Tuning a nanobody against a LytTR-type domain

The target, an HTH LytTR-type domain-containing protein from Paenibacillaceae: MHQPVTRDRNNESEVIMMDMAEVLYIQTEDGAVVFHTSSGRVYPLVPSLSMYSKHIEALGFYKLDRTNLVNMRKLKDFDEKRGLVYFDETSSADRQSAIVAFMNIGKLKDLITSWIERNLK

The starting nanobody (VHH): QVQLVESGGGVVQPGRSLRLSCAASGFPVLLSDIGWYRQAPGKQRELVASIEFLDGSTNYADSVKGRFTISRDNSKNTMYLQMNSLKPEDTAVYYCAKEVIDLGDSPEYYWGQGTQVTVSS

Folding the sequences together gives this model.
């Protein structure tokens, strides 16, 4: 499933078609919906997800915090103490991360680790 | 795939009780925003009771507070609605629903097919 995005929060740059399966996580930042990819942030032309939320859910996105939707098929590591999931293998100093709500780490731990184990095979 | 199957509806006299069940597959009930809705003939579908996953909060329609109780059984992946002190105005088709993940205020839902509850003397 592809969605039109730009690399500019104000949508003034070139429109590209983003494969949603390659998005690492989606997050609300300063009132805007932001898609985080391996090459950085992109901004959807259609800022509401409601029209395609079932397709995104079917791709394996899951809410780990009130502000995010995380592509569970892209998870590589989990820091339980800090409440962070990562999309790169360990030891990268600048690896991208997404927040896990601290009050829900206990409920989510088994789900997260199961996906990471599946993804690393 | 997401599936929701309601059961436990029927015809009862005012003041009696019923317990509705919603057997879920394709998603973990404990980790989802879920609820019960109802639709009486000629009326819009309305929220009866819901559970929000992230903070565990419950919400009840004012017309059912103190009479209805929503609950979950994780081992059976099933949601319940205990309906006590039933009134004729509770007559409706009752639906269980799973809220699709999103970041906005316009949620999409997966719906069951519904179970009829009729309260008559």
């Amino acid at each position: 499933m592809h969605q039109p995005v730009t690399r500019d929060r104000n949508n003034e740059s070139e429109v590209i078609m983003m494969d949603m399966a390659e998005v690492l996580y989606i997050q609300t930042e300063d009132g805007a919906v932001v898609f985080h990819t391996s090459s950085g942030r992109v901004y959807p032309l259609v800022p509401s997800l409601s029209m395609y939320s079932k397709h995104i859910e079917a791709l394996g996105f899951y809410k780990l915090d009130r502000t995010n939707l995380v592509n569970m098929r892209k998870l590589k590591d989990f820091d339980e103490k800090r409440g962070l999931v990562y999309f790169d293998e360990t030891s990268s100093a600048d690896r991208q991360s997404a927040i896990v709500a601290f009050m829900n780490i206990g409920k989510l731990k088994d789900l997260i680790t199961s996906w990471i184990e599946r993804n690393l095979k | 795939q997401v599936q929701l199957v309601e059961s436990g509806g029927g015809v009862v006299q005012p003041g009696r009780s019923l317990r509705l069940s919603c057997a879920a597959s394709g998603f973990p009930v404990l980790l989802s925003d879920i609820g019960w809705y109802r639709q009486a003939p000629g009326k819009q579908r309305e929220l009866v009771a819901s559970i929000e996953f992230l903070d565990g909060s419950t919400n009840y329609a004012d017309s059912v507070k103190g009479r209805f109780t929503i609950s979950r059984d994780n081992s059976k992946n099933t949601m319940y609605l205990q309906m006590n002190s039933l009134k004729p105005e509770d007559t409706a088709v009752y639906y269980c629903a799973k809220e699709v993940i999103d970041l906005g205020d316009s949620p999409e839902y997966y719906w069951g097919q519904g179970t009829q509850v009729t309260v008559s003397s």

The site combined a target loop around Y62, K63 and R66 with helical patches at S53, K54 and E57 and at K107, L108 and L111. The nanobody's CDR1 and CDR2 covered the loop and the K107 patch, while CDR3 reached the E57 patch and the hydrophobic F61 and L69. Numbering is sequential along each chain, with no antibody scheme. All structures and binding effects here were computed, and none was measured.

1. F53→Y was predicted to leave the complex about as stable as before. In CDR2, F53 had rested against target L108. Tyrosine traded that contact for a hydrogen bond to the backbone of target K63 and another from its own backbone to target K107, apparently an even exchange.

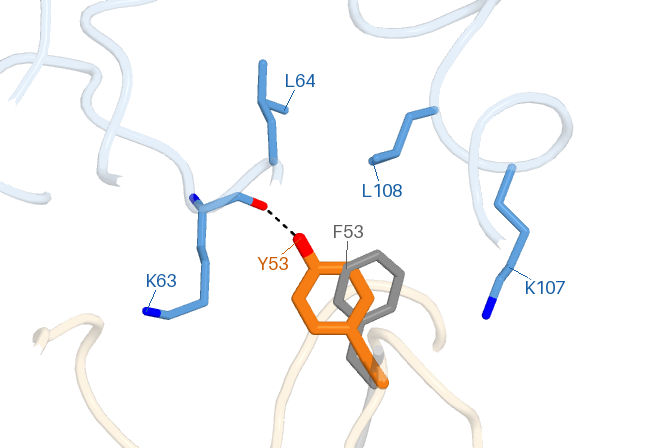
F53→Y, with the old side chain in gray, the new one in orange, and target K63, L64, K107 and L108 in blue. Only one of the repeated predictions is pictured each time, with dashes for its possible hydrogen bonds; the text follows the consensus of the predictions, so the two can differ.

2. D55→S/Y110→F was predicted to destabilize the complex. D55 in CDR2 had formed a salt bridge with target R66, and Y110 in CDR3 had lain against target K54. The mutations removed a charge and a hydroxyl, but the variant could not be placed reliably, so the cost of each was unclear.

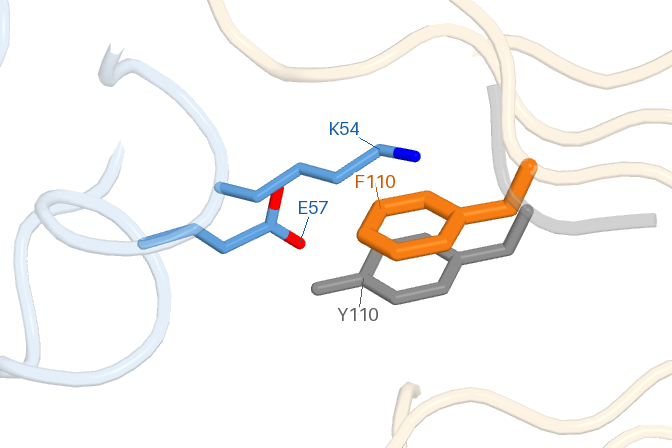
Y110→F beside target K54 and E57.

3. With D55→E/E108→Q, predicted stability also fell. The first mutation lengthened the acid facing target R66, and the second neutralized a CDR3 residue that only grazed target S50 and S53. No dependable structure emerged to explain the drop.

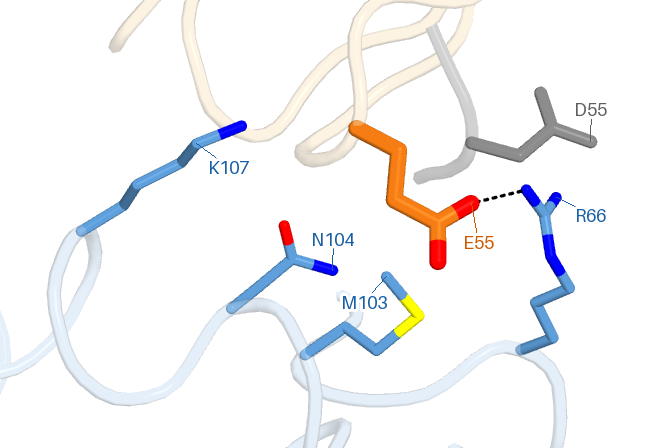
D55→E near target R66, N104 and K107.

4. I101→L destabilized the modelled complex. This CDR3 isoleucine had nestled against target E57, F61 and L69, with its backbone hydrogen-bonded to E57. Leucine is similarly hydrophobic but branches farther from the backbone, so shape may have mattered, although its own position was uncertain.

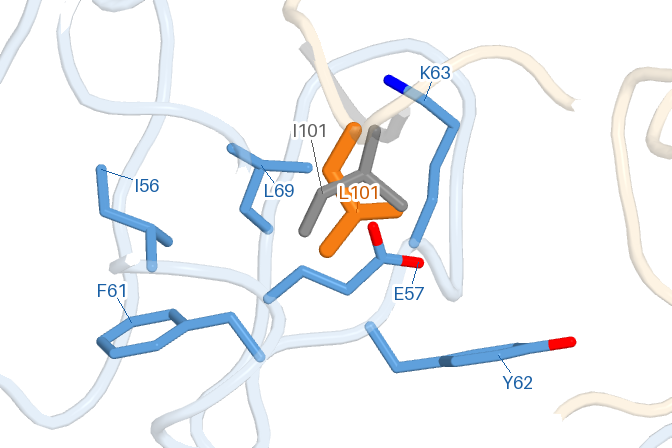
I101→L among target E57, F61, Y62 and L69.

5. V100→Q/E108→V lowered the predicted stability. In CDR3, V100 had fitted against target S53, K54 and E57, whereas E108 was peripheral. A longer, polar glutamine might suit that helix surface less well, but the binding geometry was unresolved and either mutation could have been responsible.

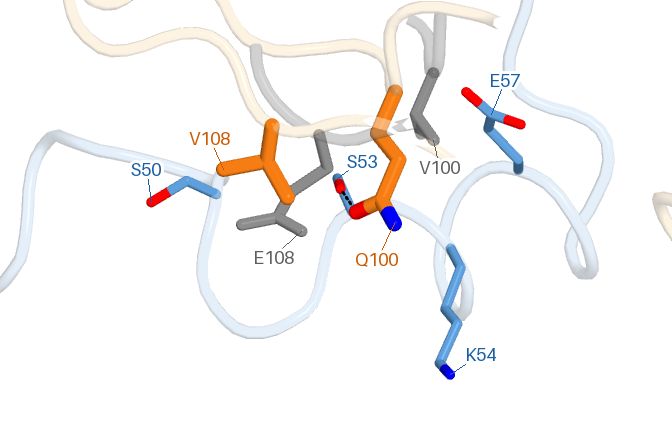
V100→Q/E108→V with target S50, S53, K54 and E57.

6. For L31→I/Y110→W, the prediction was again a less stable complex. L31 in CDR1 had touched target K107 and L111 and made a backbone hydrogen bond to target Y62. The variant changed the branching there and enlarged the ring beside target K54, but gave no trustworthy arrangement to inspect. The starting nanobody remained the best design so far.

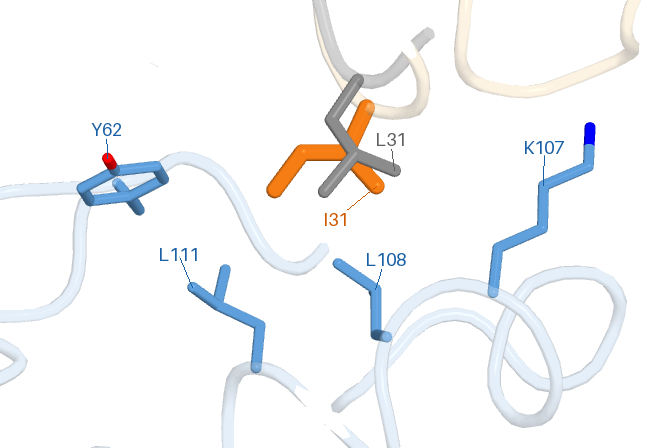
L31→I beside target Y62, K107, L108 and L111.

7. D102→S was predicted to stabilize the complex, and this variant became the best design so far. Both residues bonded to target K63 through the CDR3 backbone, an interaction that needs no carboxylate. Neighboring L103 gained contacts with target I26 and Q27, suggesting that a small, neutral side chain let the loop settle more closely.

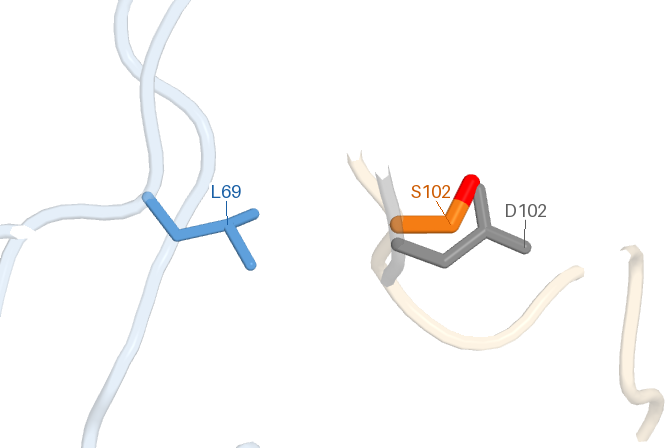
D102→S near target L69.

8. Adding L31→Y/G56→D further stabilized the modelled complex, and both mutations were carried forward. Y31 kept the contacts with target K107 and L111 and leaned on target Y62, though the backbone bond to that residue disappeared. In CDR2, where glycine had had no consistent partner, D56 formed a salt bridge with K107. Binder L30 also engaged K107, and binder L54 reached target L64. The ring, the charge or both could explain the gain.

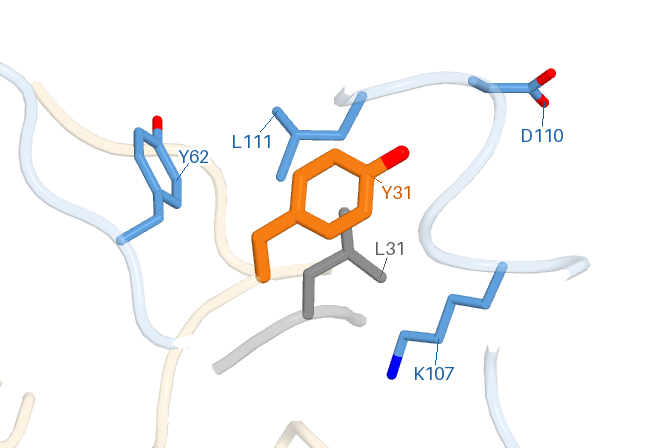
L31→Y with target Y62, K107, D110 and L111.

9. L30→A/E108→G was predicted to destabilize the complex relative to this new best design. L30 in CDR1 had held target K107 through packing and a backbone hydrogen bond, and E108 had rested on target S50. Neither smaller replacement kept a lasting contact. Binder F53 also lost its packing against K107, and L54 against target L64 and D65, so the loosening seemed to spread to CDR2.

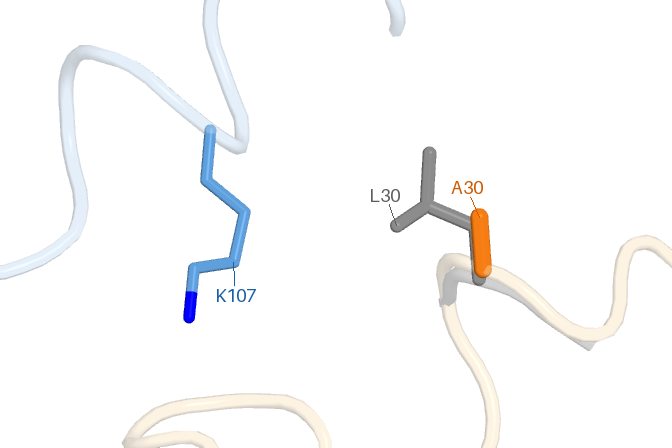
L30→A beside target K107.

10. L54→G/D55→R made little difference to predicted stability and was not kept. L54 had lain along the target loop from K63 to R66, with a backbone hydrogen bond to target N104; glycine offered only a backbone bond to target K107. R55 gave up the R66 salt bridge and merely brushed K107. In CDR1, Y31 gained a backbone bond to target Y62, while it and L30 let go of K107. These contacts do not explain why so much loss was tolerated.

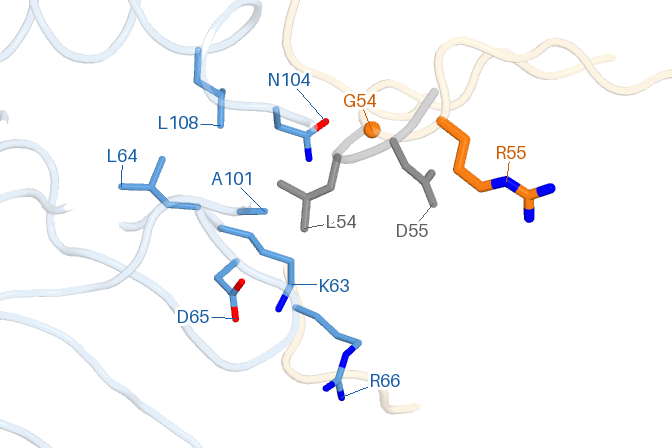
L54→G/D55→R with target K63, L64, D65, R66 and N104.

11. K98→R/Y110→W gave a complex predicted to be less stable. In CDR3, arginine preserved lysine's salt bridge to target E57, and tryptophan lay on target K54 as tyrosine had. Both were bulkier and found no new partner, but the contacts showed no clear cause for the decline.

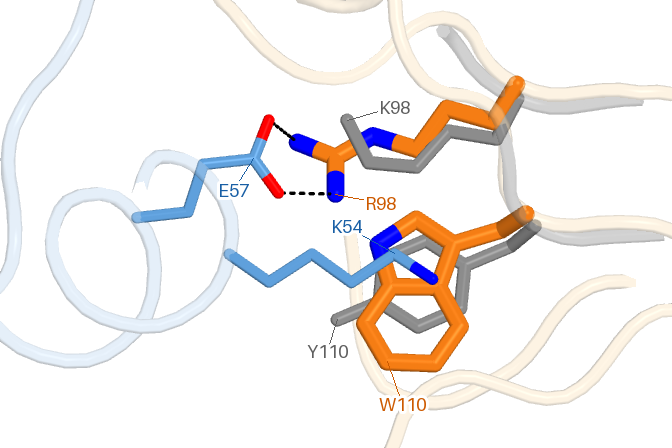
K98→R/Y110→W facing target K54 and E57.

12. D55→E/Y110→R was predicted to destabilize the complex. E55 retained the salt bridge to target R66, while R110 stayed against target K54, bonded to its backbone and paired with target E57. Elsewhere, Y31 and L54 picked up contacts, but binder E52 lost its bridge to R66, L30 its bond to target K107, and Y31 its packing on target Y62. Those losses may have outweighed the additions.

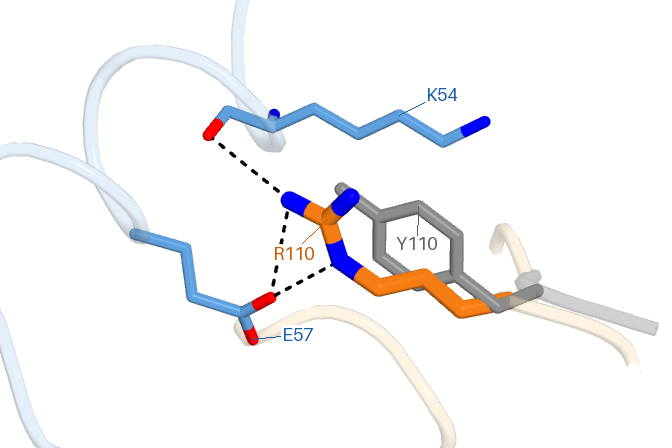
Y110→R beside target K54 and E57.

13. F53→Y/I101→H was predicted to stabilize the complex greatly, making this the best design so far. Y53 kept the contact with target L108 and the backbone bond to K107, while shifting its packing from K107 to target K63 and hydrogen-bonding to that residue's backbone. H101 stayed anchored to target E57 but exchanged F61 and L69 for Y62, a plausible partner for its aromatic ring. Binder D33 gained a salt bridge to K63 and L54 reached L108, although S102 lost its bond to K63. F53→Y alone had been neutral, which hints at histidine or cooperation between the two, but that test used an earlier design.

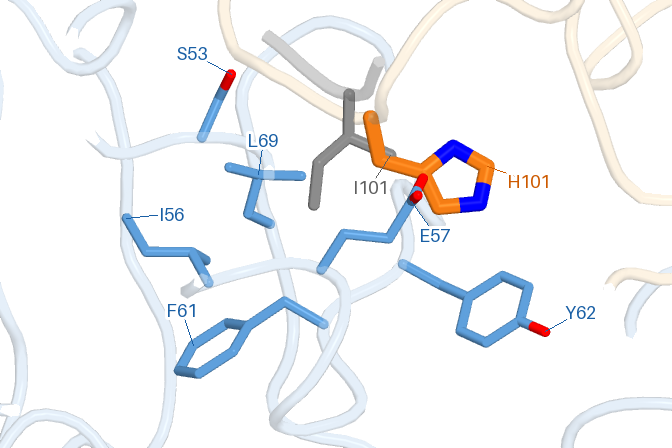
I101→H among target E57, F61, Y62 and L69.

14. D55→S/Y110→W reduced the predicted stability. Serine lost the salt bridge to target R66 and only skimmed target N104, while tryptophan stayed on target K54. The bridges from binder E52 to R66 and from binder D33 to target K63 also vanished. Disrupted charge pairing is a plausible cause, though tryptophan may have contributed.

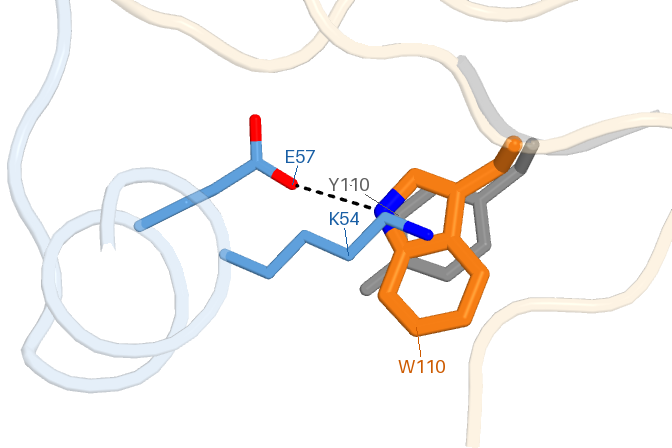
Y110→W next to target K54 and E57.

15. L54→D was predicted to destabilize the complex severely. Leucine had spanned target K63 through R66 and L108, whereas aspartate made only glancing contact with target N104 and K107. The binder's D33 and E52 salt bridges and L30's backbone bond were lost, though S102 regained its bond to K63. Since glycine had been tolerated here alongside D55→R, lost packing was probably only part of the problem. Another acid among binder E52, D55 and D56, near target D65, may have been repelled or costly to bury.

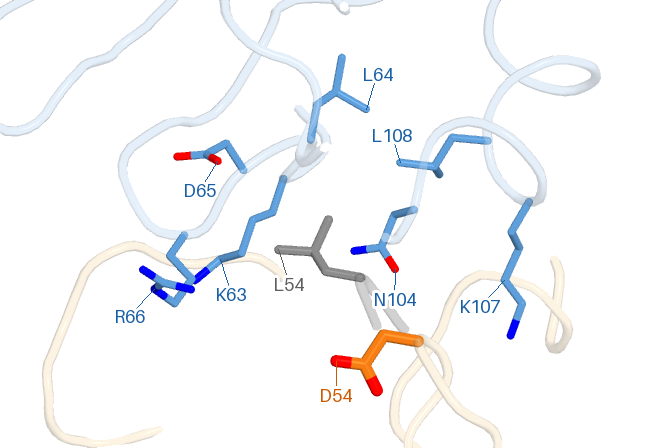
L54→D with target K63, L64, D65, R66 and L108.

The best design overall was variant 13, which carried L31→Y/F53→Y/G56→D/I101→H/D102→S and was predicted to form a far more stable complex than the start.

Its sequence: QVQLVESGGGVVQPGRSLRLSCAASGFPVLYSDIGWYRQAPGKQRELVASIEYLDDSTNYADSVKGRFTISRDNSKNTMYLQMNSLKPEDTAVYYCAKEVHSLGDSPEYYWGQGTQVTVSS

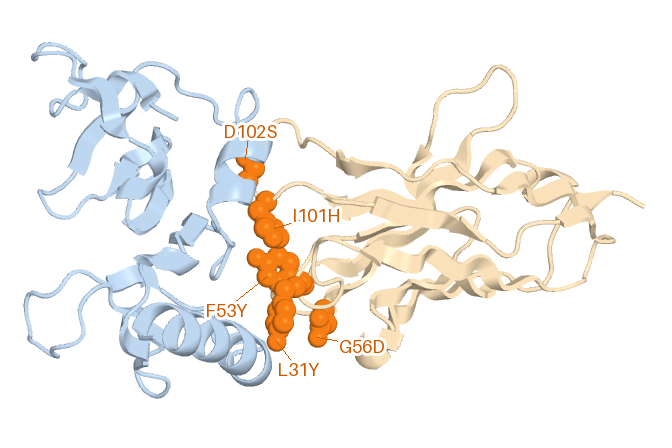
The final complex, with the target in pale blue, the binder in pale orange, and side chains that differ from the start as orange spheres.

Against this target, the predictions favor acids facing its basic residues: binder D33 at K63, E52 and D55 at R66, and D56 at K107. Between these, they favor hydrophobic and aromatic surface, with binder L30 and Y31 on the K107 helix and Y53 and L54 between the central loop and target L108. In CDR3, they favor K98 paired with target E57, compact V100 against the same helix, and Y110 on target K54. Binder H101 beside target Y62, a small neutral S102, and L103 reaching target I26 and L69 complete the interface.

The clearest things to avoid are aspartate at binder position 54 and leucine at 101. Every variant that replaced Y110 or E108 also fared worse, as did most that replaced D55, but each carried a second mutation, so the case for keeping those residues is less direct.